Q: The target is a protein kinase domain-containing protein from Rhabditida, and the binder is a 63-residue minibinder.

Target sequence: MKCVYRHDRAPLFERLSTNFFQAAWGLEYLHAKNVLHRDIAARNCLYGDNKVKISDFGLTREGTVYQMDPHKRVPIRWLAPETLRMAIYTQKTDVFSYGIMCWEIYNNGIEPYPGMTVAEVNQNVKEGYRMELPANVHPDIQTYIKVRCWSENPNDRYSMADLAKHLQRTLQIPRPKFVENPHNRQ

Starting binder: RFSGSSEERERLRRLFEELAREYGVPPEVVGFLFNFFYSRLKRAGPEDPEEALRDFLRRLASR

Here is the predicted structure of the unmutated complex.
Amino acid sequence: MKCVYRHDRAPLFERLSTNFFQAAWGLEYLHAKNVLHRDIAARNCLYGDNKVKISDFGLTREGTVYQMDPHKRVPIRWLAPETLRMAIYTQKTDVFSYGIMCWEIYNNGIEPYPGMTVAEVNQNVKEGYRMELPANVHPDIQTYIKVRCWSENPNDRYSMADLAKHLQRTLQIPRPKFVENPHNRQ
Amino acid sequence: RFSGSSEERERLRRLFEELAREYGVPPEVVGFLFNFFYSRLKRAGPEDPEEALRDFLRRLASR
């Protein structure tokens, strides 16, 4: 997996964490500007390739809720339960998908929910099923993903700002400086 | 019409990085933002990808 660094003897989780730091900061920036990503996956966030067809750049919409055309092809394996049920996108559905991307990074880029069909993923995730992270992943990262990205209730998920701050504190990596965004007061 | 060649992608990336800097976008997020823009550019296929890029950054920065 191109987003996994194995240049030296540094702990694997530290090297993998660098990639999802960059995605966390980028998503924090977008959400501070009230922009939804709606297509978070390792291949789209780290490599810039996206196979889903969308008619605009996402900047012409106010970014709190988006209702998707039910006839569009969608990357089911990255979708939050509320998106699967109601085709709704919010900042918290981006947070859920970010957690799926983190899982991809920890699993060397294999497709989420290995061994399951798209139909099985759709049904099981809506019923509460969640993947497991590798056992050697740091306990704080385990909670970060399983609770703060993947909670069933979107209100139990952290914002991207909270996730970036939590990740920075846990791994002691400096955050990039952002220009203050008035949209954060809403 | 947007072609998607690797030469066009690199040209757009360099322009994106230059303009992002002018708008005060933190360097740490520029790569992520380009990937966000470029994935949508590929889907939209605009006739003027450079203008699409400038419009994206102008609108993003003004939010």

How do they fit together?

A: Every structure and binding outcome here is a model's prediction, with no assay behind it. The binder's second helix lays V29, F32, L33 and F36 on a largely nonpolar target patch including W25, G26, Y29, L30 and V35. Its R40 and R43 add polar contacts, while its L60 and R63 meet target K33. This design is the first baseline.

Q: Take F32H/Y38F/L60Y/R63I. F32 sits against target G26, L27 and L30, L60 and R63 against K33, and Y38 has no lasting contact. Is predicted binding stronger or weaker?

A: Much weaker, with no reliable placement. Nonpolar packing and R63's hydrogen bonds may both suffer, but the substitutions can't be separated here.

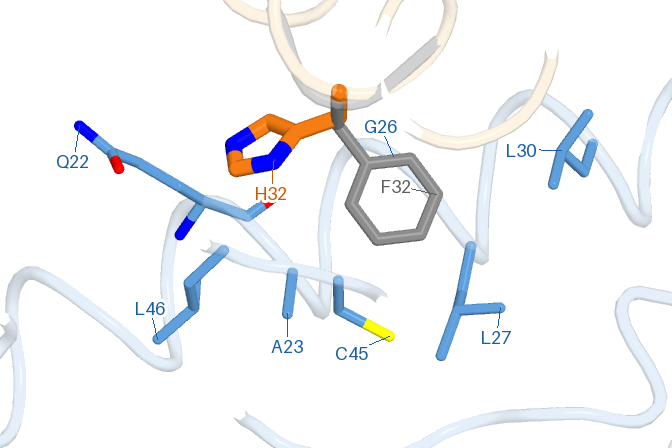
F32H (old side chain gray, new orange) is overlaid on the baseline pose beside target G26, L27 and L30 (blue). The close-ups each come from a single predicted structure, whose polar contacts are dashed; the text counts only contacts that most of the models share.

Q: In E28P/V29A/F37D/S39D, E28 and V29 start against target W25, F37 against F57, and S39 grazes N50. Which ranks higher, variant or baseline?

A: The baseline is predicted to bind more strongly. The variant's position is uncertain; proline may disturb the helix, and alanine and aspartate offer less nonpolar surface.

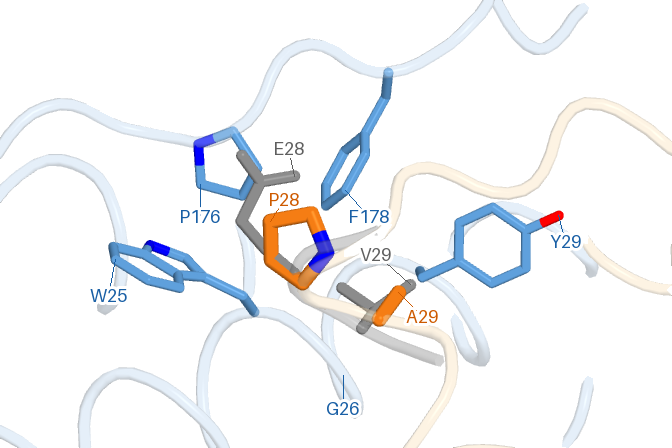
E28P/V29A is overlaid near target W25, G26 and Y29.

Q: Would binding suffer with F32E/Y38N/L41Y/R59W? F32 covers the nonpolar patch, L41 touches target F57, R59 brushes target L59, and Y38 is free.

A: Yes, it is expected to suffer, and no clear pose emerges. Burying glutamate's charge is one plausible cost.

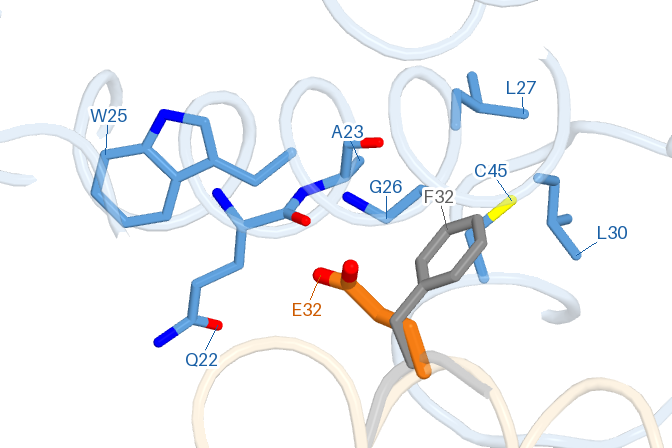
F32E is overlaid near target A23, L27 and L30.

Q: Does P26Y/F36V/R43E/R59S bind better? P26 touches target Y29 and F178, F36 meets L30, V35 and H37, R43 pairs with D39, and R59 skims the surface.

A: No, computed binding is worse, and the pose is unresolved. Glutamate could repel target D39, and valine may underfill F36's space.

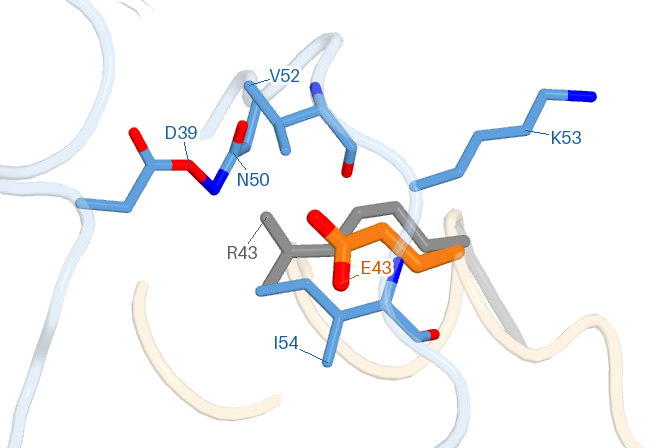
R43E is overlaid near target D39, N50 and V52.

Q: Consider L33D/Y38F/R43A/A44R. L33 rests on target Y29 and L30, R43 has its salt bridge, A44 grazes F57, and Y38 makes no regular contact. Stronger or weaker?

A: Far weaker in the prediction, without a dependable pose. Charge on the nonpolar face and removal of the salt bridge are both suspects.

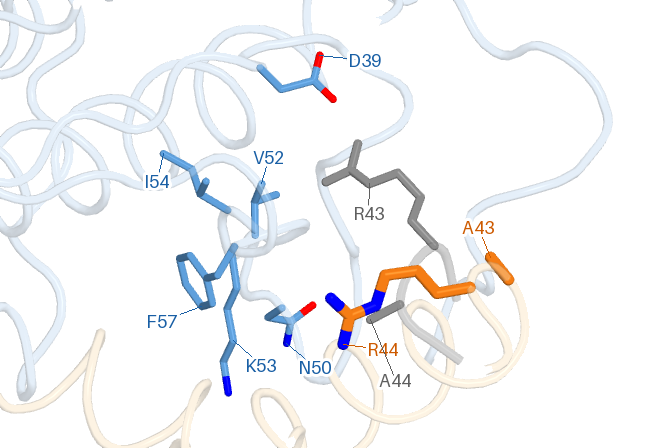
R43A/A44R appears with target D39, I54 and F57.

Q: V29 nestles against target W25, G26 and Y29. How does V29N alone rank against the baseline?

A: The baseline is modelled as the stronger binder. The variant has no settled position. Asparagine is close to valine in size, so its polar amide probably suits these aromatic neighbors poorly.

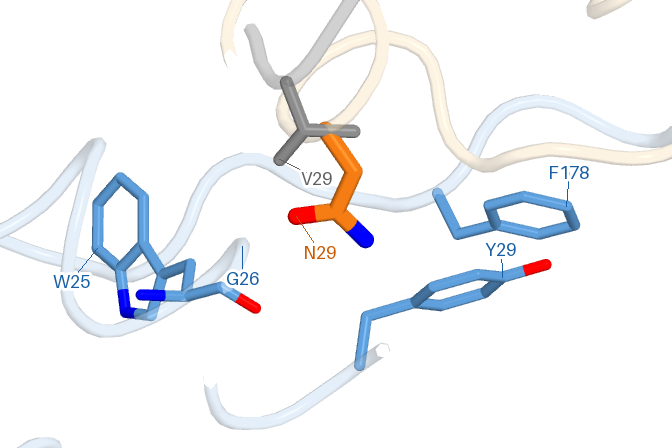
V29N appears with target W25, G26 and Y29.

Q: L60 lies against target Y29 and K33. Would L60Y by itself hurt binding?

A: Yes, predicted binding falls sharply, and placement is unreliable. The larger, rigid ring may not fit leucine's space. This substitution could be enough to explain the first variant's drop.

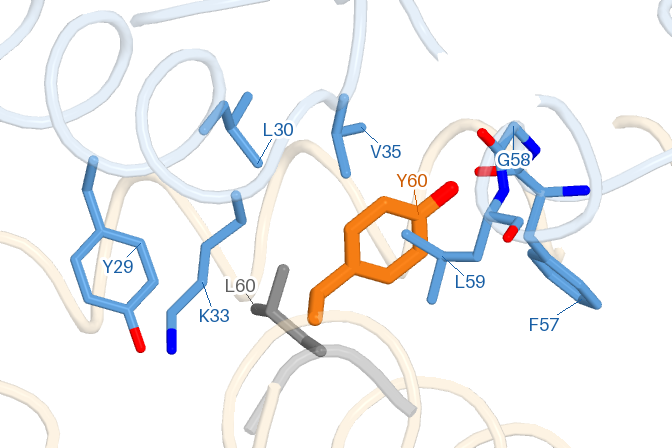
L60Y is overlaid near target Y29, L30 and K33.

Q: Does F36S/S39D/R43L/R63K help? F36 covers target L30 and V35, S39 brushes N50, R43 pairs with D39, and R63 hydrogen-bonds to backbone around K33.

A: No, modelled binding is worse, with the arrangement left uncertain. Losing an aromatic ring and a salt bridge together may be responsible.

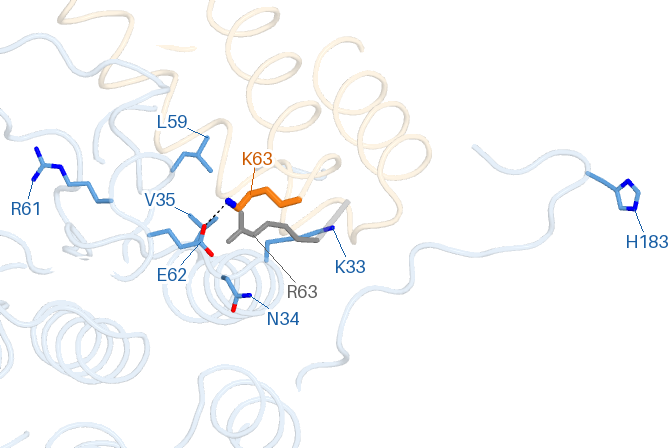
R63K appears with target K33, N34 and V35.

Q: R13, in the first helix, has no lasting target contact. Is R13F stronger or weaker?

A: Stronger, by prediction, so it becomes the baseline. The pose shifts, yet F13 makes no lasting contact either, leaving the gain unexplained by any direct interaction.

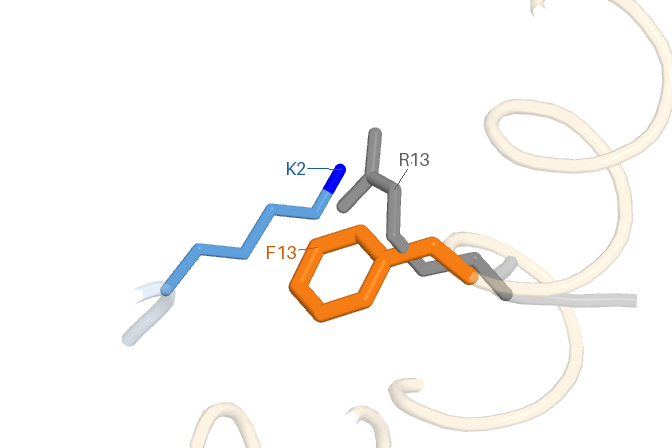
R13F appears with target K2.

Q: Rank S39T/R59D/A61H/S62A against that baseline. R59 now leans on target L59, A61 grazes K33, and both serines are free.

A: The variant appears stronger in the model and is carried forward. The pose moves again: T39 brushes target S55, H61 grazes K33, and D59 and A62 hold no contact. Binder L60 gains a backbone hydrogen bond to target K33, which may help, though no single substitution can be credited.

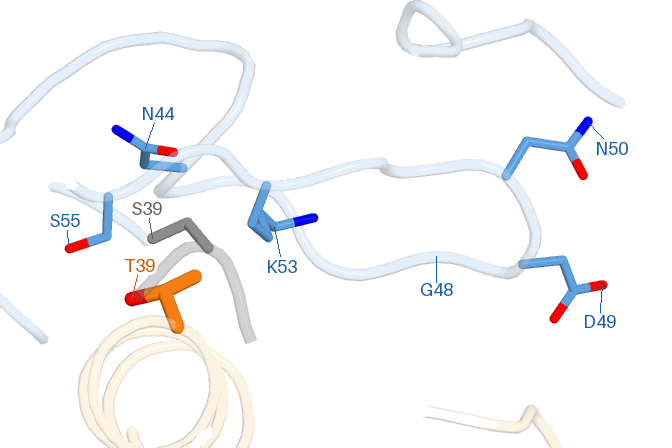
S39T appears with target N50, K53 and S55.

Q: Would binding suffer with V29G/N35L/R40F/L60F? V29 and L60 flank target Y29, N35 skims C45, and R40 hydrogen-bonds to the H37 backbone.

A: Yes, the predicted loss is large, with no trustworthy pose. Glycine removes packing, F40 lacks arginine's hydrogen-bonding groups, and position 60 again carries a ring; any could contribute.

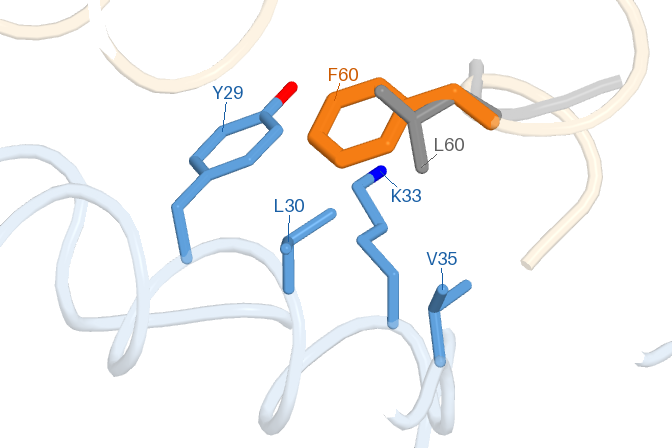
L60F is overlaid near target Y29, K33 and V35.

Q: Does V25I/V29I/A44R/L53T bind better? Both valines touch target Y29, V29 also meets W25 and G26, and A44 and L53 have no regular contact.

A: Yes, computed binding goes up, making this the baseline. The isoleucines keep the valines' partners, perhaps filling the space better, while R44 and T53 stay free. Binder F32 gains target I40, R43 regains its salt bridge with D39, and H61 makes a backbone hydrogen bond to K33, though P26 loses Y29. The credit belongs to the set.

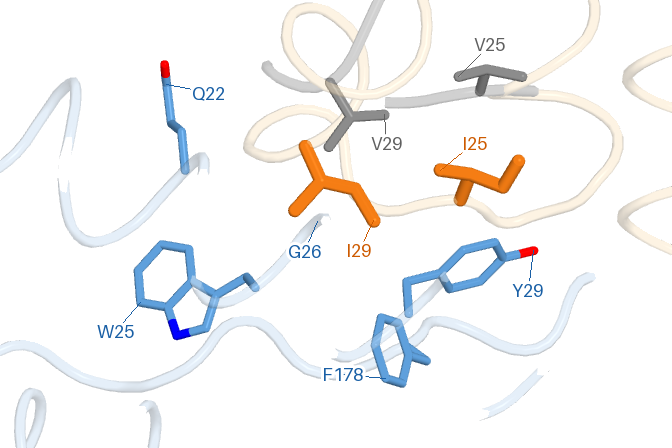
V29I/V25I appears with target W25, G26 and Y29.

Q: R40 hydrogen-bonds to the backbone of target H37. Is R40V stronger or weaker?

A: Much weaker, the model predicts. V40 holds no contact and the pose shifts, bringing binder I29 onto target F178 but breaking R43's salt bridge. Arginine's reach and hydrogen bond probably anchor this end of the helix.

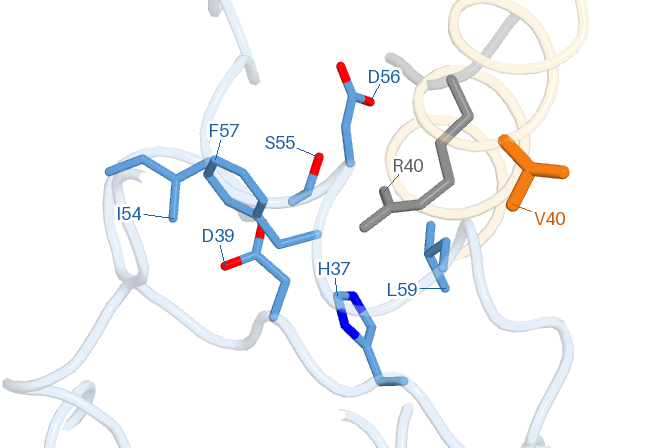
R40V appears with target H37, D39 and F57.

Q: How does Y23M/F32L/F36N/D59Y rank? Both phenylalanines press on target L30 and H37, while Y23 and D59 lack steady partners.

A: The baseline is predicted to bind far more strongly, and the variant can't be placed reliably. Removing both rings likely hollows out the interface.

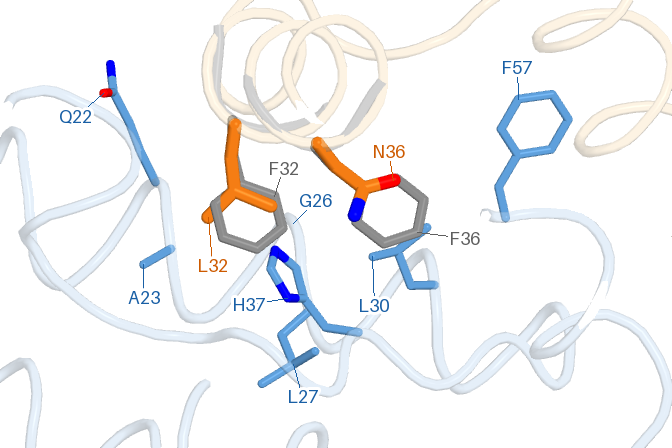
F32L/F36N is overlaid near target L27, L30 and H37.

Q: Would P26V/R43D/F56L/L60D cost binding? P26 touches target F178, R43 pairs with D39, L60 meets Y29 and K33, and F56 is now off the target.

A: Yes, the expected cost is heavy, and the pose is doubtful. One aspartate could repel target D39, while the other gives up leucine's packing.

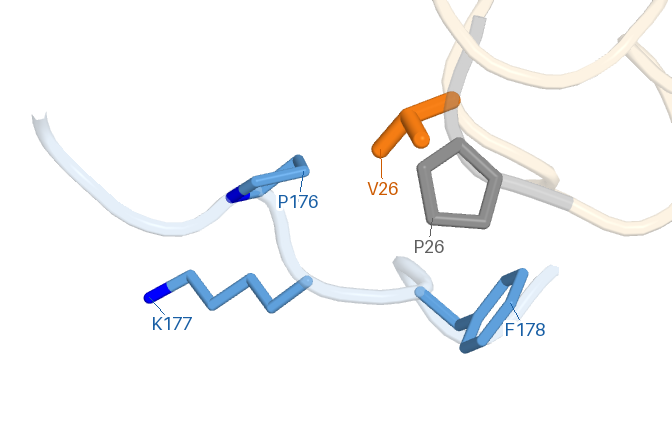
P26V appears with target P176, K177 and F178.

Q: Does I25T/L33H/R43E/R63Y improve binding? I25 and L33 rest on target Y29, R43 pairs with D39, and R63 holds K33 and V35.

A: No, predicted binding is far worse, with no convincing placement. More polar side chains against target Y29 and a reversed charge near D39 are plausible causes.

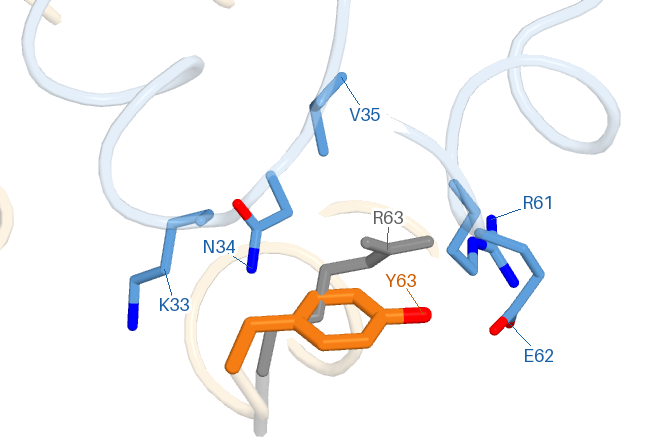
R63Y is overlaid near target K33, N34 and V35.

Q: Which design is best overall?

A: The one combining R13F, S39T/R59D/A61H/S62A and V25I/V29I/A44R/L53T. It is predicted to bind far better than the start, with a confidently modelled interface.

Final binder: RFSGSSEERERLFRLFEELAREYGIPPEIVGFLFNFFYTRLKRRGPEDPEEATRDFLRDLHAR

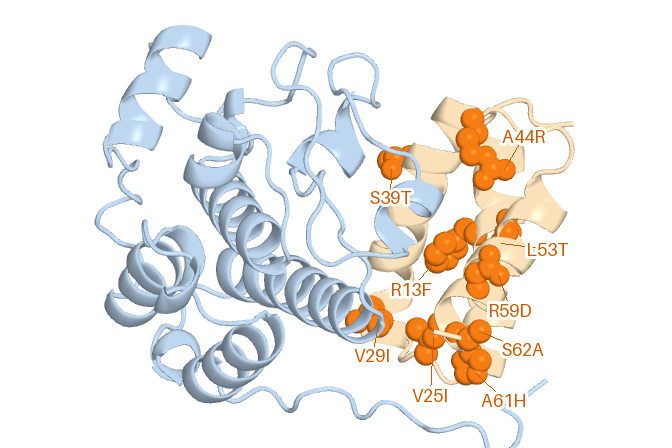
The final complex shows the target in pale blue, the binder in pale orange and the changed side chains as orange spheres.

Q: What does this target want from a binder?

A: The predictions favor a nonpolar face of binder I25, I29, F32, L33 and F36 over the target surface from A23 to H37, with P26 and E28 at its edge. They also favor leucine at 60 against target Y29 and K33, long hydrogen-bonding R40 at the H37 backbone, positive R43 opposite D39, and backbone hydrogen bonds from the binder's tail, including H61 and R63, with target K33.

The clearest things to avoid are asparagine at 29, tyrosine at 60 and valine at 40, each tested alone. Smaller or polar residues at 32 and 36, polar ones at 33 and acids at 43 also look unfavorable, but only within combined substitutions. Positions off the interface can matter too, as R13F suggests.